Shaping a minibinder for a DUF4939 protein

A tyrosine sits on one of the target's helices, flanked by leucine and isoleucine side chains, offering both a ring to pack against and a hydroxyl to hydrogen bond with. It belongs to a DUF4939 domain-containing protein from Patellaria atrata CBS 101060, paired here with a three-helix binder of 72 residues. Every structure and outcome below is a computed prediction, unverified by experiment.

Target sequence: MSSAAANTKTDKEHIQALYKRISELENEGTRTAKVKEPAPYDGKRDELRGFLTQVRIYHKRIGLTDDSERVLDASAYLKGDALEWFEPIARDYLENSEEHQEDETVEIFKSFPKFEETLKNVFREVDEQ

Starting binder: MKKAKSIISFLKSLLPLAPRNPKAVIVQLRFALRYIEKNIDKFDSEEIKELLKLAAEVIRAIEREQKKAKKQ

Predicted complex (target, then binder):
Amino acid sequence: MSSAAANTKTDKEHIQALYKRISELENEGTRTAKVKEPAPYDGKRDELRGFLTQVRIYHKRIGLTDDSERVLDASAYLKGDALEWFEPIARDYLENSEEHQEDETVEIFKSFPKFEETLKNVFREVDEQ
Amino acid sequence: MKKAKSIISFLKSLLPLAPRNPKAVIVQLRFALRYIEKNIDKFDSEEIKELLKLAAEVIRAIEREQKKAKKQ
């Protein structure tokens, strides 16, 4: 096998195999979940407080205490507009070393309260104060 | 390459999460794989192999956790 030509095609085929395996595990995980997970949050202003409360309760139930792990976990439940807001922060984190990341990216990934605060500022409830 | 280093760190951070919340880890892993796939030409061969090796490691951690859940 030629290593040069096979690398790109083989790597893309490998990625597709990983996607397939992830999809299988995702379906299996839904059937075997032991603890009620937060409902995904799509950016609706009147649902934000409930979402953050569900996340905090969930993290206590599964024993998740490290803030960076809590941020990674909570961000997995973002969809729609909330995910669109988070995507550039995640891209900055993935593309850059900490020294080259925006300050906000660094702060958010290090602090669950900062993640909550930033989400509240972007998706502010209509009747807050 | 700098970009591979950050993604390697991201993938490694998913390993301790897999026993606690495999579903969230699946979501994050899919996000990282989508990024790697769309940017595959930006990584050299060694970087891609390390990234895919780590992704497979995360998947195996999820599989081990789901296997434990079935035995209960």

Each step mutates the current lead, initially the starting binder, and is judged against it.

Step 1. Isoleucine 48 to glutamate is predicted to be unfavorable for binding. In the binder's third helix, Ile48 packs against target Asp11; with glutamate, the complex has no reliable pose. Putting one carboxylate beside another may be the problem. The lead stays.

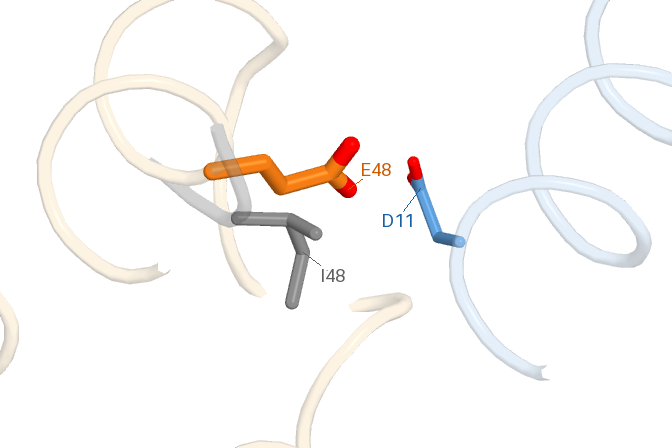
Isoleucine 48 to glutamate by target Asp11, with the old side chain gray, the new one orange and target residues blue. The close-ups each come from a single predicted structure, whose polar contacts are dashed; the description keeps to bonds found in a majority of the models.

Step 2. If the binder takes on isoleucine 7 to tyrosine, its predicted engagement with the target is impaired. This first-helix isoleucine rests on target Leu94, whereas tyrosine only grazes target Arg91. The binder shifts, and its Phe10 loses target Leu72 and Tyr93. The ring is probably too bulky here, and it is dropped.

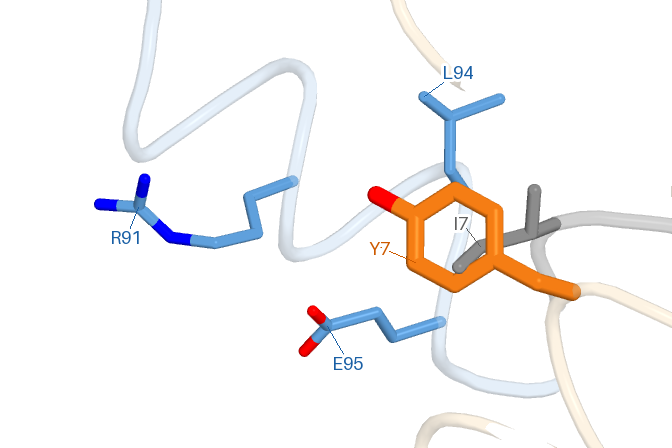
Isoleucine 7 to tyrosine, with target Arg91, Leu94 and Glu95.

Step 3. If leucine 33 is changed to isoleucine, binding is expected to be poorer. This second-helix position keeps target Leu18 and Tyr19 and adds Ile22, but binder Ile26 loses Ile22 and binder Arg30 loses its packing on Tyr19. Branching nearer the backbone may unsettle these neighbors. Leucine stays.

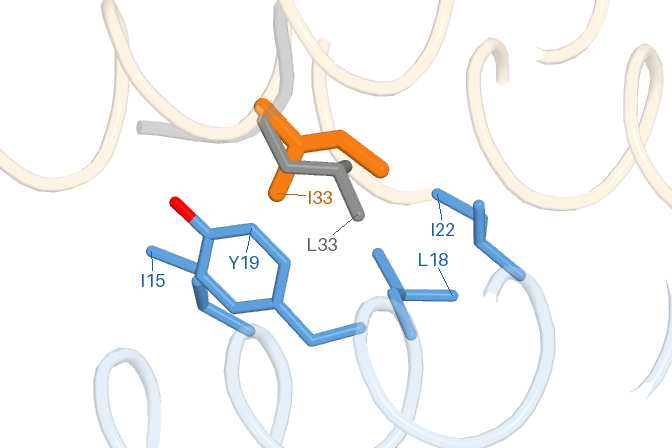
Leucine 33 to isoleucine, with target Ile15, Leu18, Tyr19 and Ile22.

Step 4. Together, leucine 33 to alanine, arginine 34 to leucine, glutamate 63 to leucine and alanine 69 to lysine are predicted to be highly unfavorable. No dependable pose emerges. The set shrinks a side chain covering target Leu18 and Tyr19 and removes the acid paired with target Arg21, though no single mutation can be blamed. None is kept.

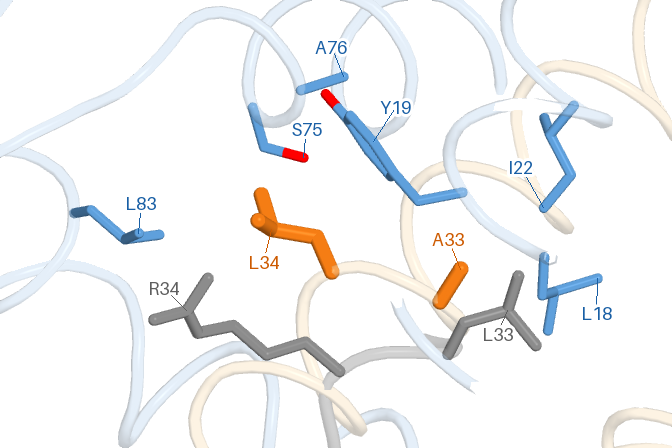
Leucine 33 to alanine and arginine 34 to leucine, with target residues including Leu18, Tyr19 and Ala76.

Step 5. With arginine 20 to lysine, phenylalanine 31 to proline, glutamate 37 to valine and isoleucine 48 to proline, modelled engagement is severely impaired. The binder's placement becomes uncertain. Prolines could disrupt two helices, Phe31 no longer covers target Ala90 and Leu94, and valine cannot make glutamate's hydrogen bonds to target Gln16 and Tyr19. The set is discarded.

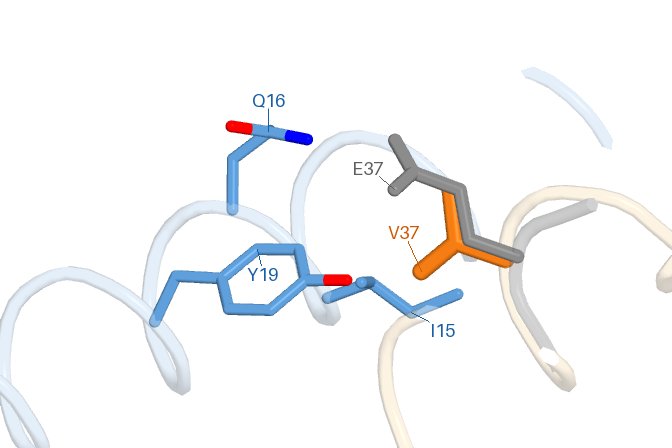
Glutamate 37 to valine, laid onto the earlier pose, with target Ile15, Gln16 and Tyr19.

Step 6. If glutamate 37 becomes phenylalanine, binding is expected to be poorer. The second-helix ring packs on target Lys12, Ile15 and Gln16 but gives up the hydrogen bonds to Gln16 and Tyr19. Added packing apparently cannot replace those polar contacts, so glutamate remains.

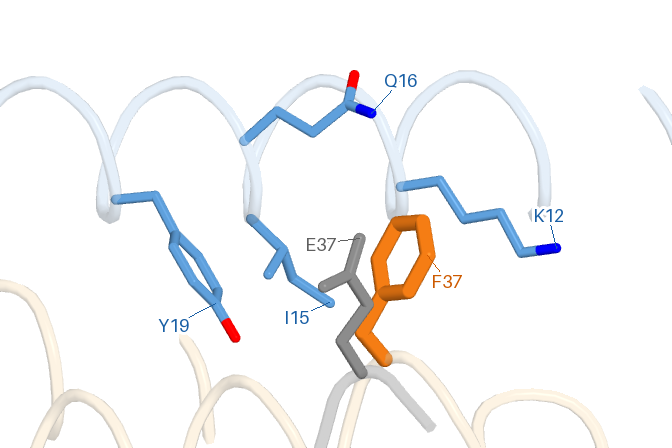
Glutamate 37 to phenylalanine, with target Lys12, Ile15, Gln16 and Tyr19.

Step 7. Combining proline 16 to valine, leucine 17 to phenylalanine, isoleucine 26 to valine and isoleucine 48 to methionine is predicted to be unfavorable. In the lead, Leu17 fits against target Leu64, Glu69 and Leu72, and Ile26 against target Ile22, Leu25 and Glu26. Resizing them may spoil the fit, but without a trustworthy pose the cause stays open. The lead is unchanged.

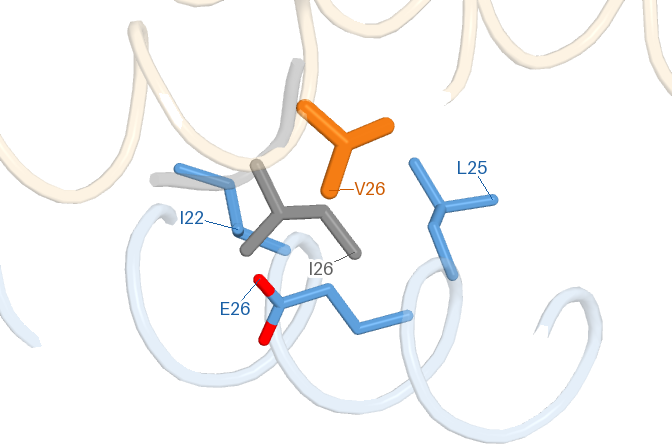
Isoleucine 26 to valine, with target Ile22, Leu25 and Glu26.

Step 8. If the binder takes on lysine 23 to aspartate, glutamine 28 to glutamate, phenylalanine 31 to tyrosine and arginine 34 to isoleucine, predicted engagement is greatly impaired. No credible pose forms. Lys23's salt bridge to target Glu37 could turn into repulsion, and glutamate cannot donate Gln28's hydrogen bond to the target Leu72 backbone. All four second-helix mutations are dropped.

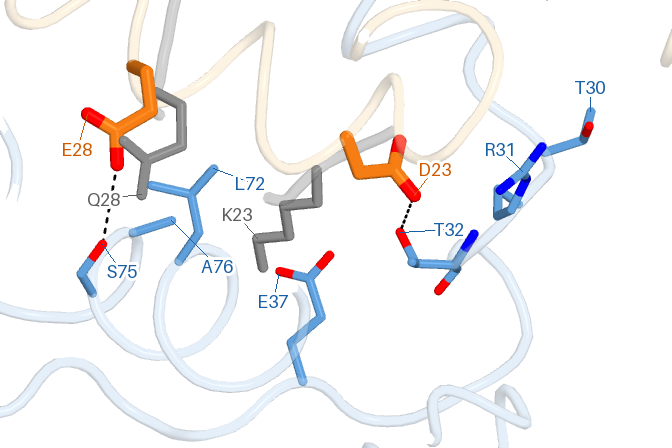
Lysine 23 to aspartate and glutamine 28 to glutamate, with target residues including Glu37, Leu72 and Ser75.

Step 9. If asparagine 21 is changed to aspartate, binding is expected to be far better. In the loop after the first helix, asparagine hydrogen bonds to target Tyr58, Asp73 and Tyr77. Aspartate instead packs on target Ile62 and Asp73, despite the latter's like charge. Binder Arg20 gains a salt bridge to target Glu69, which may help, but the contacts do not explain so large a gain. This becomes the current lead.

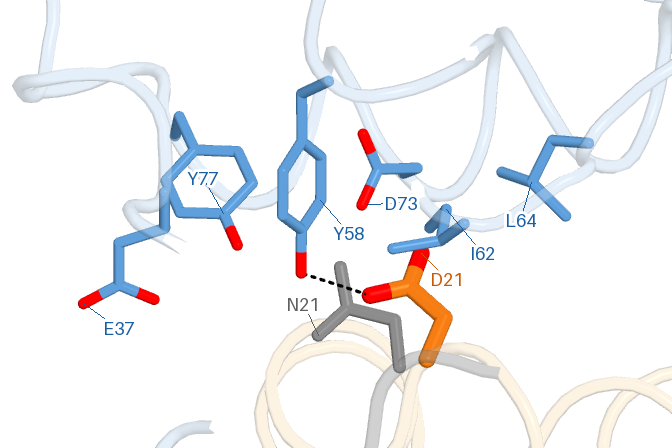
Asparagine 21 to aspartate, with target residues including Tyr58, Ile62, Asp73 and Tyr77.

Step 10. Tyrosine 35 to phenylalanine is predicted to be strongly unfavorable. In the current lead, this second-helix tyrosine packs on target Arg91, Leu94 and Glu95 and hydrogen bonds to Glu95. Phenylalanine loses Glu95, the pose shifts, and binder Ser6 loses backbone hydrogen bonds to target Leu94 and Asn96. The hydroxyl seems to hold this region in register, and it stays.

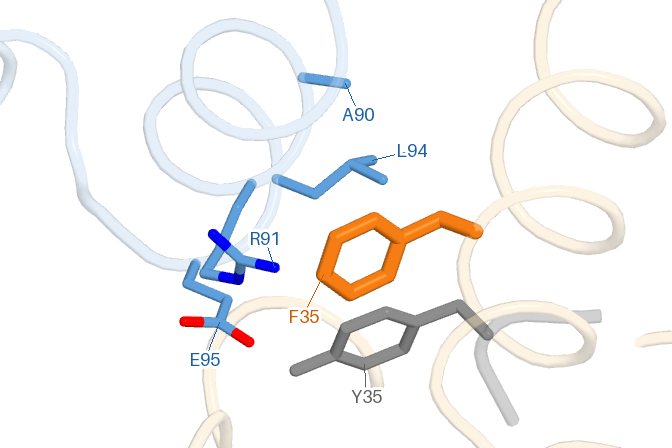
Tyrosine 35 to phenylalanine, with target Ala90, Arg91, Leu94 and Glu95.

Step 11. With arginine 20 to asparagine, modelled engagement is badly impaired. At the end of the first helix, arginine forms the salt bridge to target Glu69; asparagine leaves no convincing pose. Reach and positive charge may both count beside this acidic patch. Arginine is retained.

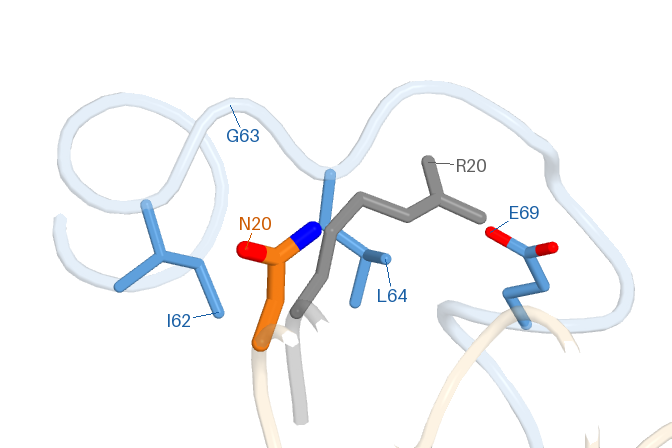
Arginine 20 to asparagine, with target Ile62, Gly63, Leu64 and Glu69.

Step 12. If lysine 23 to glutamine, leucine 33 to phenylalanine, tyrosine 35 to phenylalanine and glutamate 63 to valine are made together, binding is expected to be much poorer. The binder cannot be placed reliably. The set removes charged partners for target Glu37 and Arg21 and repeats the mutation that fared badly alone in step 10. It is left behind.

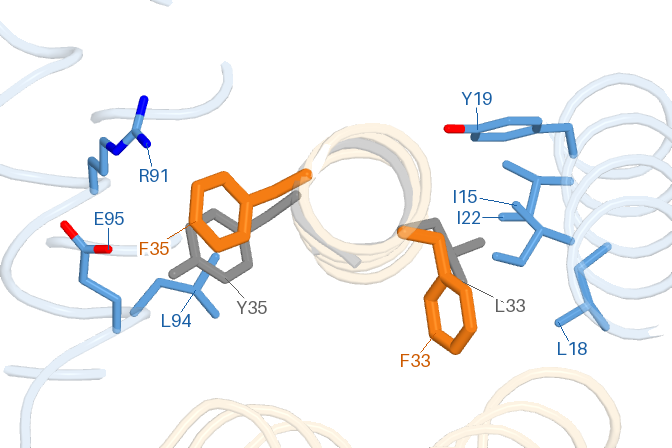
Tyrosine 35 and leucine 33 to phenylalanine, laid onto the earlier pose, with target residues including Leu18, Tyr19 and Glu95.

Step 13. The combination of lysine 2 to glutamate, aspartate 21 to asparagine, lysine 23 to leucine and glutamine 28 to asparagine is predicted to be very unfavorable. The pose shifts, and binder position 21 loses steady contact. Leu23 trades the salt bridge with target Glu37 for packing on target Ile62, while the shorter Asn28 loses hydrogen bonds to target Leu72 and Ser75. Any of these could contribute, and the lead stands.

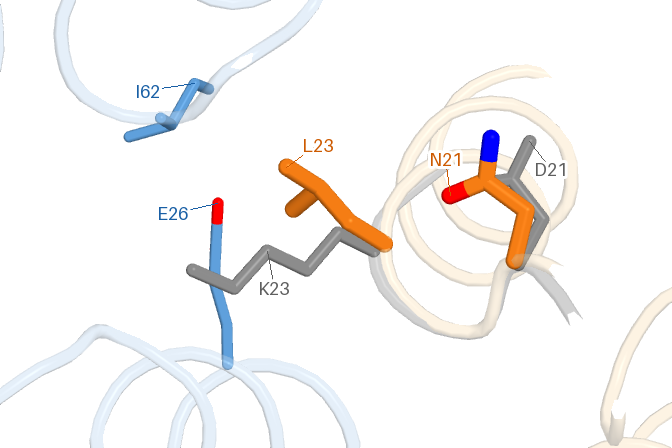
Lysine 23 to leucine and aspartate 21 to asparagine, with the old binder laid onto the new pose, beside target Glu26 and Ile62.

Step 14. If the binder takes on isoleucine 7 to threonine, its predicted engagement is enhanced. Threonine still packs on target Leu94 and now hydrogen bonds to its backbone, while binder Ser6 gains a bond to the target Glu95 backbone. Unlike tyrosine, it seems compact enough to place a hydroxyl without displacing the helix. This is the new lead.

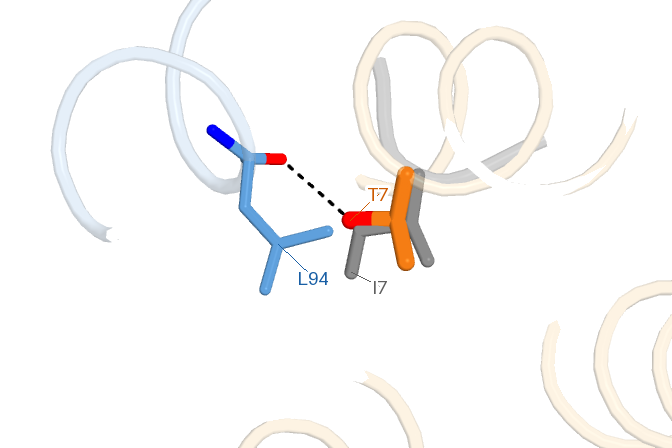
Isoleucine 7 to threonine, with target Leu94.

Step 15. If lysine 2 to glutamate, proline 16 to lysine, isoleucine 40 to leucine and glutamine 66 to isoleucine are made, binding is expected to be better. Binder positions 2 and 16 make little or no contact either way. Leu40 keeps target Lys12 and exchanges Thr8 for Asp11 and Ile15. Ile66 gives up a hydrogen bond to the target Leu25 backbone but packs on Leu25, Glu28 and Gly29. Broader packing may help, though the credit cannot be divided. All four carry forward.

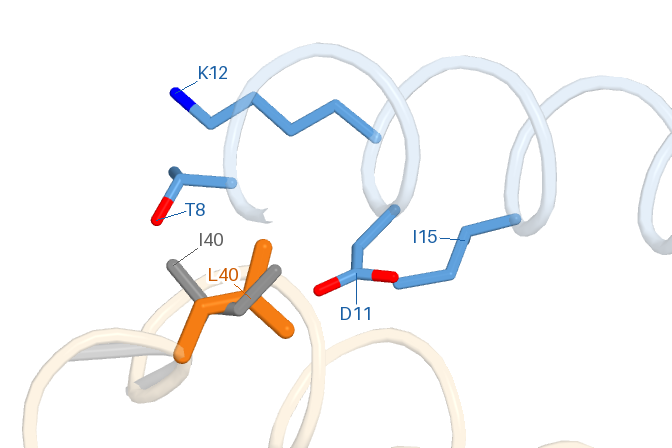
Isoleucine 40 to leucine, with target Thr8, Asp11, Lys12 and Ile15.

Step 16. Lysine 3 to serine is predicted to be neutral for binding. By now neither side chain at this first-helix position touches the target consistently, which probably explains the indifference. Lysine stays.

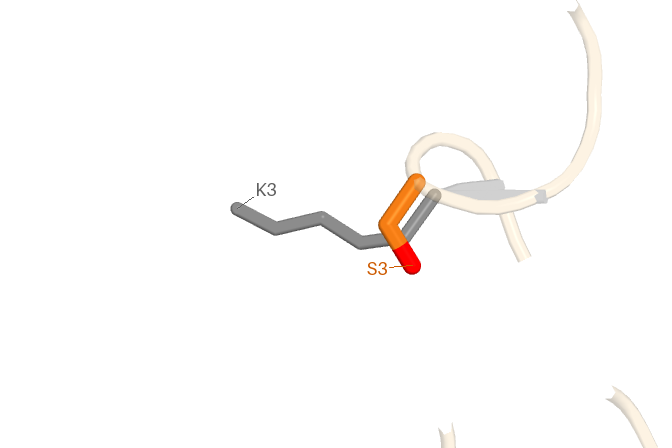
Lysine 3 to serine, with no target residue close enough to draw.

The best design is the lead from step 15, carrying Glu2, Thr7, Lys16, Asp21, Leu40 and Ile66. It is predicted to bind far better than the start, with a confidently modelled interface.

Final binder: MEKAKSTISFLKSLLKLAPRDPKAVIVQLRFALRYIEKNLDKFDSEEIKELLKLAAEVIRAIEREIKKAKKQ

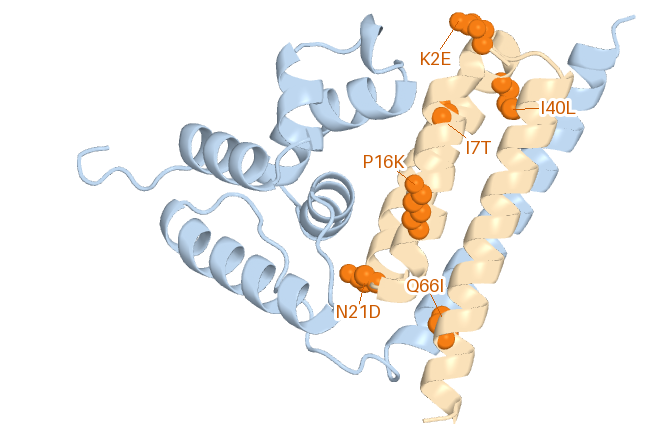
The final complex, with the target pale blue, the binder pale orange and side chains that differ from the start as orange spheres.

The predictions favor a binder that covers two surfaces. Along the target helix bearing Tyr19, they favor leucine at binder position 33 and a hydrogen-bonding glutamate at 37. Aliphatic side chains at 26, 40, 48, 59 and 66 extend the packing, and binder Glu63 pairs with target Arg21, though most of these were never changed alone.

Around target Leu94, they favor compact hydroxyl side chains at binder positions 6 and 7, aromatic rings at 10 and 31, and tyrosine at 35. Near target Asp73, they favor binder Arg20 and Asp21, which in the final model pack on target Ile62 and Leu64 and hydrogen bond to target Tyr58 and Tyr77, respectively. Binder Lys23 and Gln28 supply further polar contacts.

The predictions disfavor a bulky ring at binder position 7, a short neutral side chain at 20, isoleucine at 33, phenylalanine at 35 or 37, and an acid at 48.